Scientist: The binder covers a patch of helices, a short strand and neighbouring loops on a BadM/Rrf2 family transcriptional regulator from Psychromonas.

The target is: MQLTKHTDYAIRVLIYLNTQVDNAPLAKATDIAELFGISFNHLTKVIHHLGKAGFIQTVRGKSGGIKLAKSADLINLGNVIEVMETTLAPVNCQDPPCRLNSVCLVKPIFHKAMQAFLDELRKHSLADICIAKTNDVWKVSLDQPINLA

Our first working design, a 92-residue minibinder, is: DGALFAGFSPEMQRIIAAYLAEMKRLLREGRFDELGEAYMNLLDEVMEKAPDKVPVLFDLFEPFDEEWDRRLAPEFARRAAARAKGEDPKAQ

Folding the sequences together gives this model.
Amino acid sequence: MQLTKHTDYAIRVLIYLNTQVDNAPLAKATDIAELFGISFNHLTKVIHHLGKAGFIQTVRGKSGGIKLAKSADLINLGNVIEVMETTLAPVNCQDPPCRLNSVCLVKPIFHKAMQAFLDELRKHSLADICIAKTNDVWKVSLDQPINLA
Amino acid sequence: DGALFAGFSPEMQRIIAAYLAEMKRLLREGRFDELGEAYMNLLDEVMEKAPDKVPVLFDLFEPFDEEWDRRLAPEFARRAAARAKGEDPKAQ
Repeated sequence: MQLTKHTDYAIRVLIYLNTQVDNAPLAKATDIAELFGISFNHLTKVIHHLGKAGFIQTVRGKSGGIKLAKSADLINLGNVIEVMETTLAPVNCQDPPCRLNSVCLVKPIFHKAMQAFLDELRKHSLADICIAKTNDVWKVSLDQPINLA
Repeated sequence: DGALFAGFSPEMQRIIAAYLAEMKRLLREGRFDELGEAYMNLLDEVMEKAPDKVPVLFDLFEPFDEEWDRRLAPEFARRAAARAKGEDPKAQ
């Protein structure tokens, strides 16, 4: 099973935003697109989705940009995955996936497996994956030429 | 041109048209960081004033975004090369 690129990019955006120092200029969408080598069109859709879900805030103007809407320790990874992955069917958004004619005998097993996956992620915050060691990796990537070899 | 704006109020159509004119100019001039800022400012204004119309905005800019991504790839490669030489990646 693979998460969608949409969700993967969302997590990367959140990690990147958490590496920004206090009082620094807010993150710019073009810098994020450059860093991750992703389509700007796709990034703007990810940013919109994260903003609508309340994980980030956009600020207009010359001093504007993108920032976390709440502390990284309040951003639950399970909630991020559940919101961003509409096809993994958050239980409360697609109950039941019976609109897909869910007479399959393996469906309850798959549903339980997906809940266990989400339950494990719900034990962790953005802060838990943004320790000093991880932050140093992201800082190095931003301040140095990309080594594509 | 005007037909692409039909899903928005007249005030929002005027705002979007002004942003579009500025963004076309910035793209023509290769000013990609300012172009990105203009688009994000437009998105934020639509989210604030007409949040239900954000999908319409994305559809409106779909063709423009494709040209933009095509233009950004060589600029990002140029910036990576400049960083490898210890130069300012955003210098002219």

Colleague: It meets that patch mainly through helices 2 and 3. All structures and binding outcomes here are computed, not measured.

Scientist: Does Phe76Asp + Arg83Lys in the binder help or hurt?

Colleague: It hurts predicted binding. On helix 3, Phe76 rests against target Glu34, while Arg83 forms a salt bridge to that glutamate and touches target Pro145. The variant has no reliable pose, and this round cannot separate the two replacements.

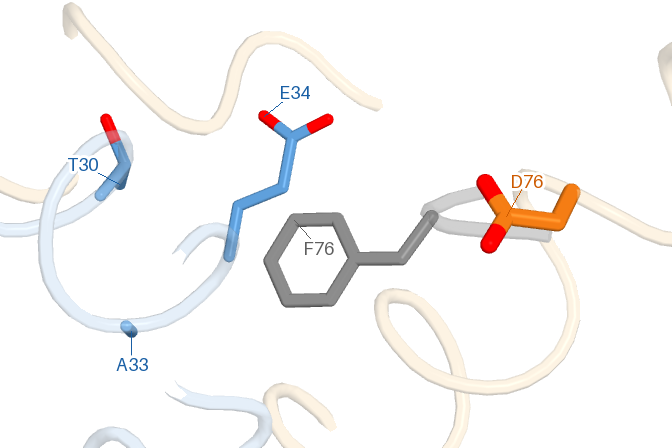
Phe76Asp is overlaid on the earlier pose, with the old side chain gray, the new one orange, and target Thr30, Ala33 and Glu34 blue. Each close-up shows one of several predicted models, with close polar atoms joined by dashes; some don't hold up in repeat predictions, and the text doesn't count them.

Scientist: Does Phe76Ser cost us anything in binding?

Colleague: Yes, predicted binding drops, and the binder's placement becomes uncertain. Serine is probably too small to replace the ring's packing against target Glu34.

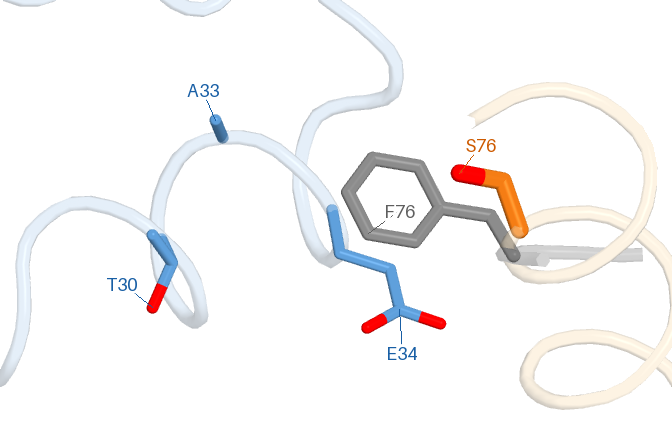
Phe76Ser is shown with target Thr30, Ala33 and Glu34.

Scientist: Does Asp44Leu + Phe58Asp make it bind better?

Colleague: No, it is predicted to bind worse. Asp44, on helix 2, hydrogen-bonds to target Thr58 and pairs with target Arg60. Phe58, on helix 3, lies against target Thr44, Lys45 and His48. One replacement removes a charge and the other adds one, but no dependable pose shows the consequences.

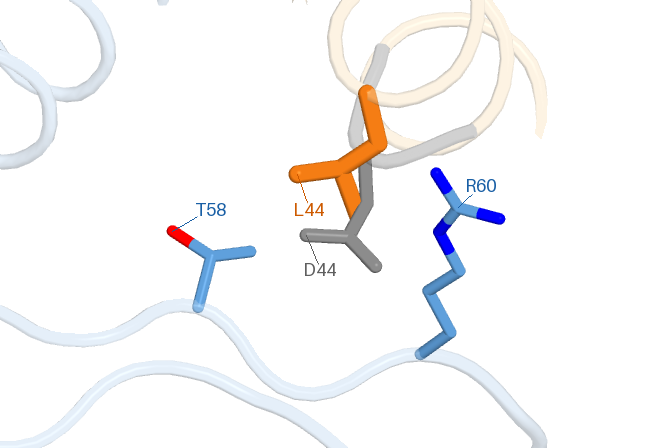
Asp44Leu is shown with target Thr58 and Arg60.

Scientist: Does Phe76Met help or hurt?

Colleague: It hurts in the prediction, leaving no trustworthy pose. Methionine is hydrophobic too, so the spot beside target Glu34 seems to prefer a flat, rigid ring.

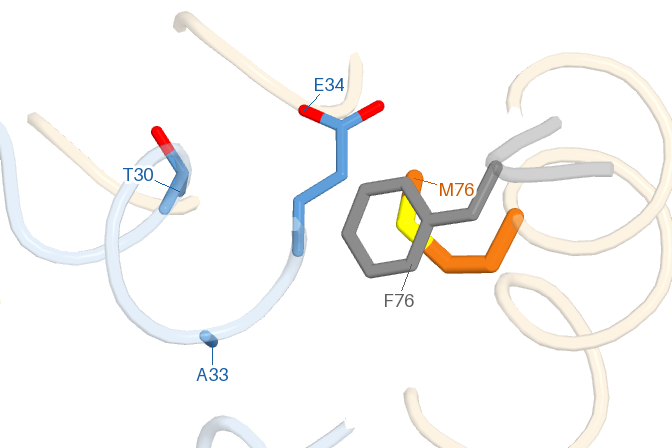
Phe76Met is shown with target Thr30, Ala33 and Glu34.

Scientist: Does Asp33Thr + Leu72Phe cost us any binding?

Colleague: Yes, the predicted loss is large. Asp33, on helix 2, sits near the like charge of target Asp31, and Leu72, on helix 3, grazes target Phe40. Easing repulsion and adding packing sound useful, but the variant cannot be placed reliably, and the old contacts don't explain why.

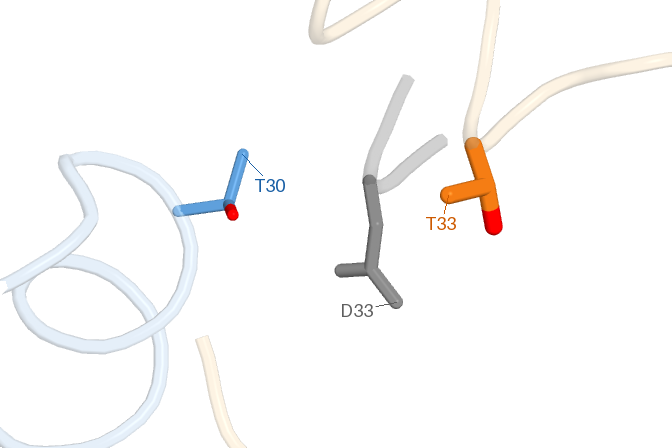
Asp33Thr is overlaid on the earlier pose beside target Thr30.

Scientist: Does Asn41Trp + Arg83Trp improve binding?

Colleague: No, modelled binding is far worse, with no clear pose. The binder's Asn41, on helix 2, hydrogen-bonds to the backbone of target Gly61, and its Arg83 pairs with target Glu34. A bulky tryptophan could disrupt either polar contact.

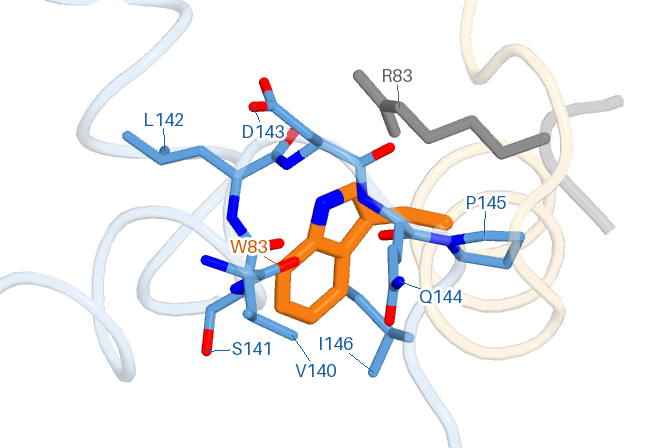
Arg83Trp is overlaid on the earlier pose beside target Val140 through Ile146.

Scientist: Does Arg83Val alone help or hurt?

Colleague: It hurts predicted binding badly. The pose is uncertain, but a short, neutral valine cannot form a salt bridge to target Glu34, suggesting that arginine's reach and charge matter.

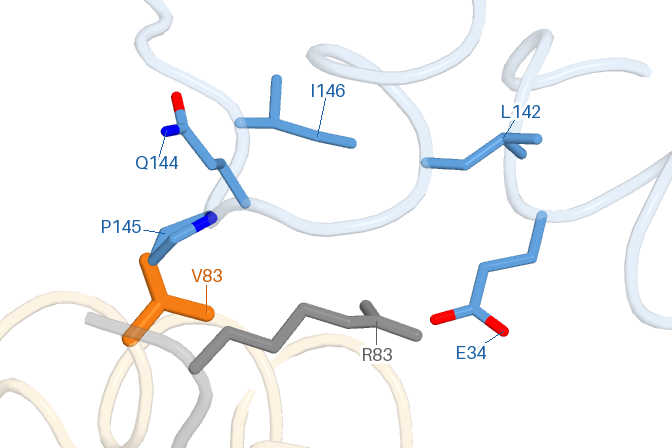
Arg83Val is overlaid on the earlier pose near target Glu34, Leu142 and Pro145.

Scientist: Does Glu37Asp + Leu43Tyr cost us anything?

Colleague: No, it gains predicted binding and becomes the working design. Both sit on helix 2. Asp37 keeps the salt bridge to target Lys28. Where Leu43 only brushes target Thr44, Tyr43 packs against target His48 and hydrogen-bonds to it. That may explain the gain, though neither replacement is isolated. Elsewhere, binder Phe76 gains contact with target Thr30, while binder Met40 and Arg83 lose some packing.

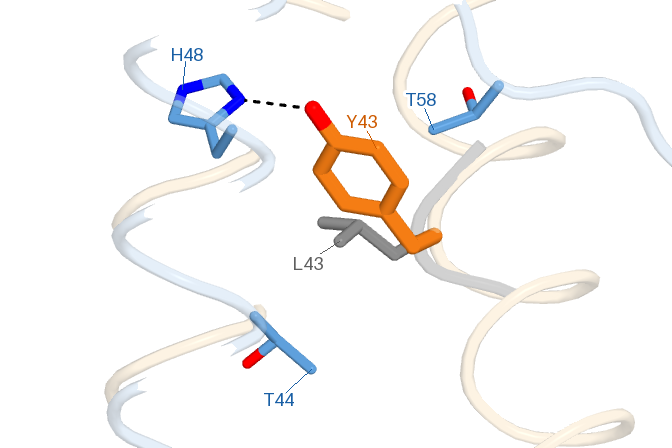
Leu43Tyr is shown with target Thr44, His48 and Thr58.

Scientist: Does Phe58His make it bind better?

Colleague: No, it is expected to bind far worse. Phe58 now covers target Lys45 and His48. Histidine yields no credible pose, perhaps because its smaller, more polar ring packs poorly there.

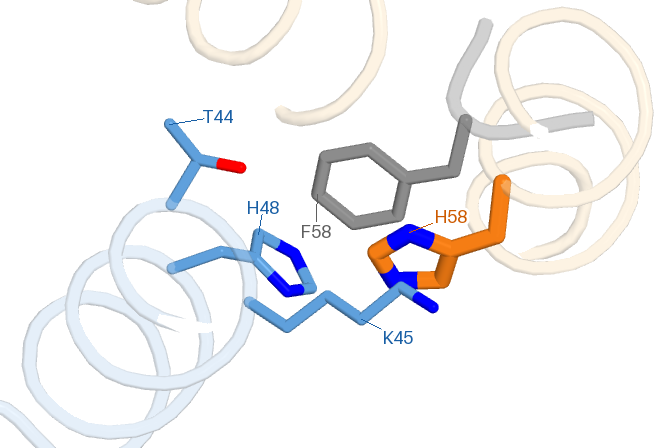
Phe58His is shown with target Thr44, Lys45 and His48.

Scientist: Does Met47Gln help or hurt?

Colleague: Neither, as predicted binding stays about level. Either side chain at this helix 2 position only skims target His48, so little seems to be at stake. Met47 stays.

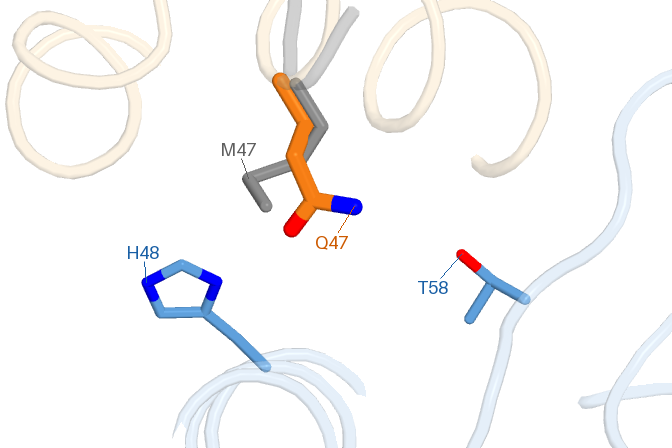
Met47Gln is shown with target His48 and Thr58.

Scientist: Does Asp44Ala cost us any binding?

Colleague: No, computed binding improves, and Ala44 joins the working design. It gives up the hydrogen bond to target Thr58 but still touches target Arg60. Binder Met40 and Tyr43 gain packing against target Ile47 and Thr58 respectively, although binder Asp37 loses its salt bridge. A small nonpolar side chain may let helix 2 settle better.

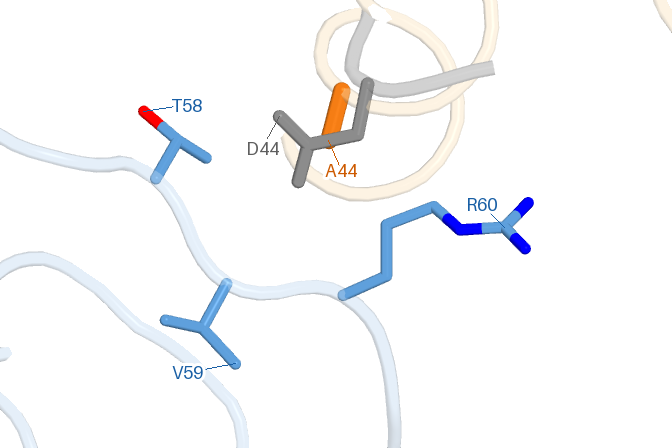
Asp44Ala is shown with target Thr58, Val59 and Arg60.

Scientist: Does Phe58Asp by itself improve binding?

Colleague: No, predicted binding falls steeply. The ring spans target Thr44, Lys45 and His48, whereas aspartate hardly reaches that lysine. Binder Asn41 and Tyr43 also lose their hydrogen bonds, though binder Asp37 regains its salt bridge. A negative charge apparently cannot substitute for broad packing, even beside a lysine.

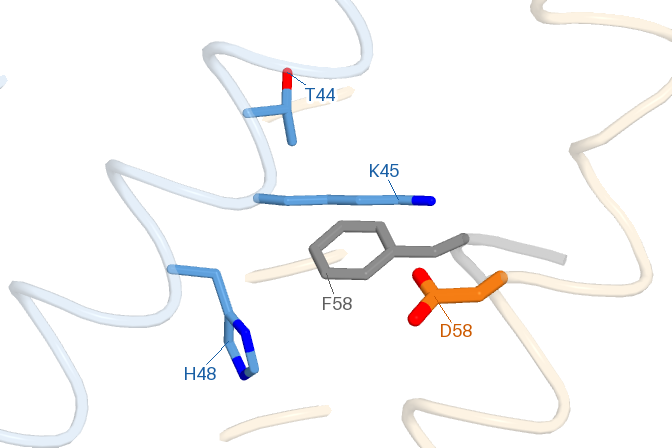
Phe58Asp is shown with target Thr44, Lys45 and His48.

Scientist: Does Trp68Phe help or hurt?

Colleague: It helps predicted binding and is carried forward. Both rings, on helix 3, lie against target Phe40. Binder Asp33 gains a hydrogen bond to target Thr30, binder Asp37 packs against target Lys28, and the hydrogen bond to target Asn41 passes from binder Asp65 to Glu62. The smaller ring may allow a better overall fit.

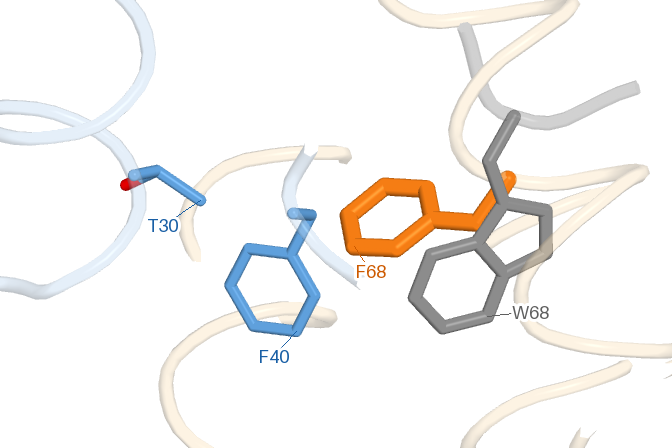
Trp68Phe is shown with target Thr30 and Phe40.

Scientist: Does Gly36Gln + Ala91Lys cost us anything?

Colleague: Yes, a great deal of predicted binding. Gly36, on helix 2, scarcely meets target Thr30 and Phe40, while glutamine packs against both and hydrogen-bonds to the threonine's backbone. However, binder Asp33 loses its hydrogen bond and binder Asp37 its packing. Position 91, in a binder loop, makes no lasting contact either way. Crowding by glutamine is plausible, but this round doesn't isolate it.

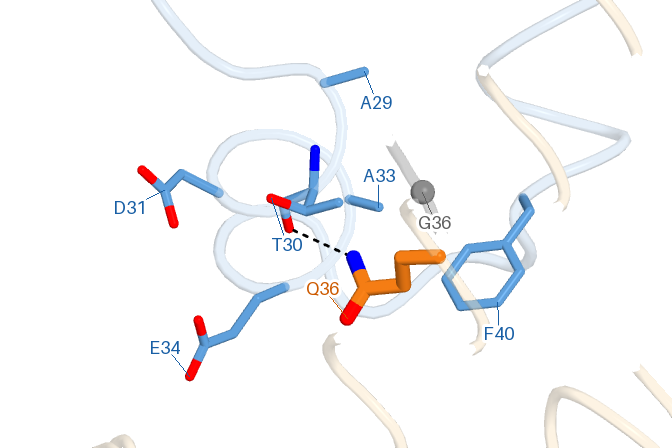
Gly36Gln is shown with target Thr30, Asp31 and Phe40.

Scientist: Does Ala44Val make it bind better?

Colleague: No, modelled binding stays about the same. Both residues contact target Thr58 and Arg60, and binder Asn41 adds a contact with that arginine. There seems to be room for valine, but the working design keeps alanine.

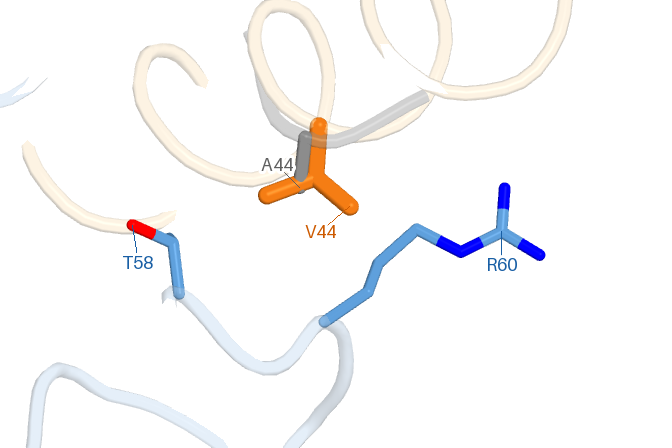
Ala44Val is shown with target Thr58 and Arg60.

Scientist: Does Asp69Val help or hurt?

Colleague: It hurts computed binding. Asp69, on helix 3, sits against target Ser39 and Phe40 and hydrogen-bonds to the backbone of target Phe40 and Asn41. Valine touches target Ile38 and Ser39, but its side chain cannot accept hydrogen bonds, which probably accounts for the loss.

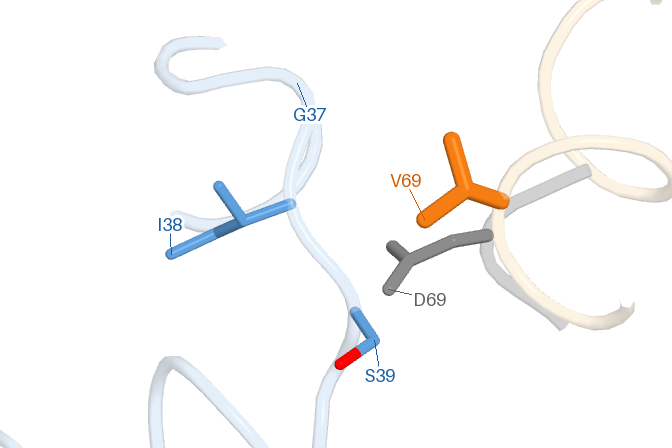
Asp69Val is shown near target Gly37, Ile38 and Ser39, with the old binder overlaid on the new pose.

Scientist: Does Met40Val cost us any binding?

Colleague: Yes, the predicted cost is heavy. From helix 2, Met40 reaches target Ala29, Phe40 and Ile47. Valine meets target Thr58 and Ile66 instead, and binder Asn41 and Tyr43 lose their hydrogen bonds. The short, branched side chain seems to change how the helix sits.

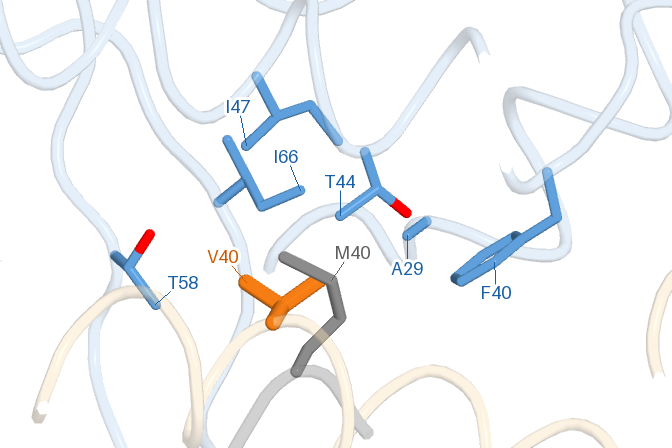
Met40Val is shown with target Ala29, Phe40, Ile47, Thr58 and Ile66.

Scientist: Which design comes out best overall?

Colleague: The one carrying Glu37Asp + Leu43Tyr + Asp44Ala + Trp68Phe. It is predicted to bind far better than the start, with a confidently modelled interface.

Its sequence is: DGALFAGFSPEMQRIIAAYLAEMKRLLREGRFDELGDAYMNLYAEVMEKAPDKVPVLFDLFEPFDEEFDRRLAPEFARRAAARAKGEDPKAQ

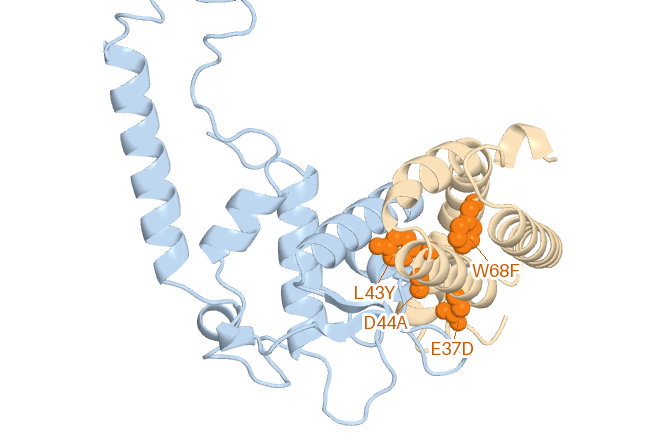
The final complex shows the target in pale blue, the binder in pale orange, and side chains differing from the start as orange spheres.

Scientist: So what does this target want from a binder?

Colleague: The predictions favor a hydrophobic centre. On binder helix 2, that means a long, flexible Met40 against target Ala29, Phe40 and Ile47, and alanine or valine at binder position 44. Binder Tyr43 appears to suit target His48, though it only arrives together with Asp37. On helix 3, they favor phenylalanines at 58, 68 and 76, facing target His48, Phe40 and Glu34 respectively.

Around that centre, they favor matched polar groups: binder Asp69 for the backbone of target Phe40 and Asn41, and binder Arg83 for target Glu34. The best design also keeps an acid at 37, facing target Lys28.

They disfavor polar replacements at binder position 58, losing the ring at 76, and valine at 40, 69 or 83. Extra bulk at binder positions 36, 41 and 72 is suspect too, but that evidence comes only from paired replacements.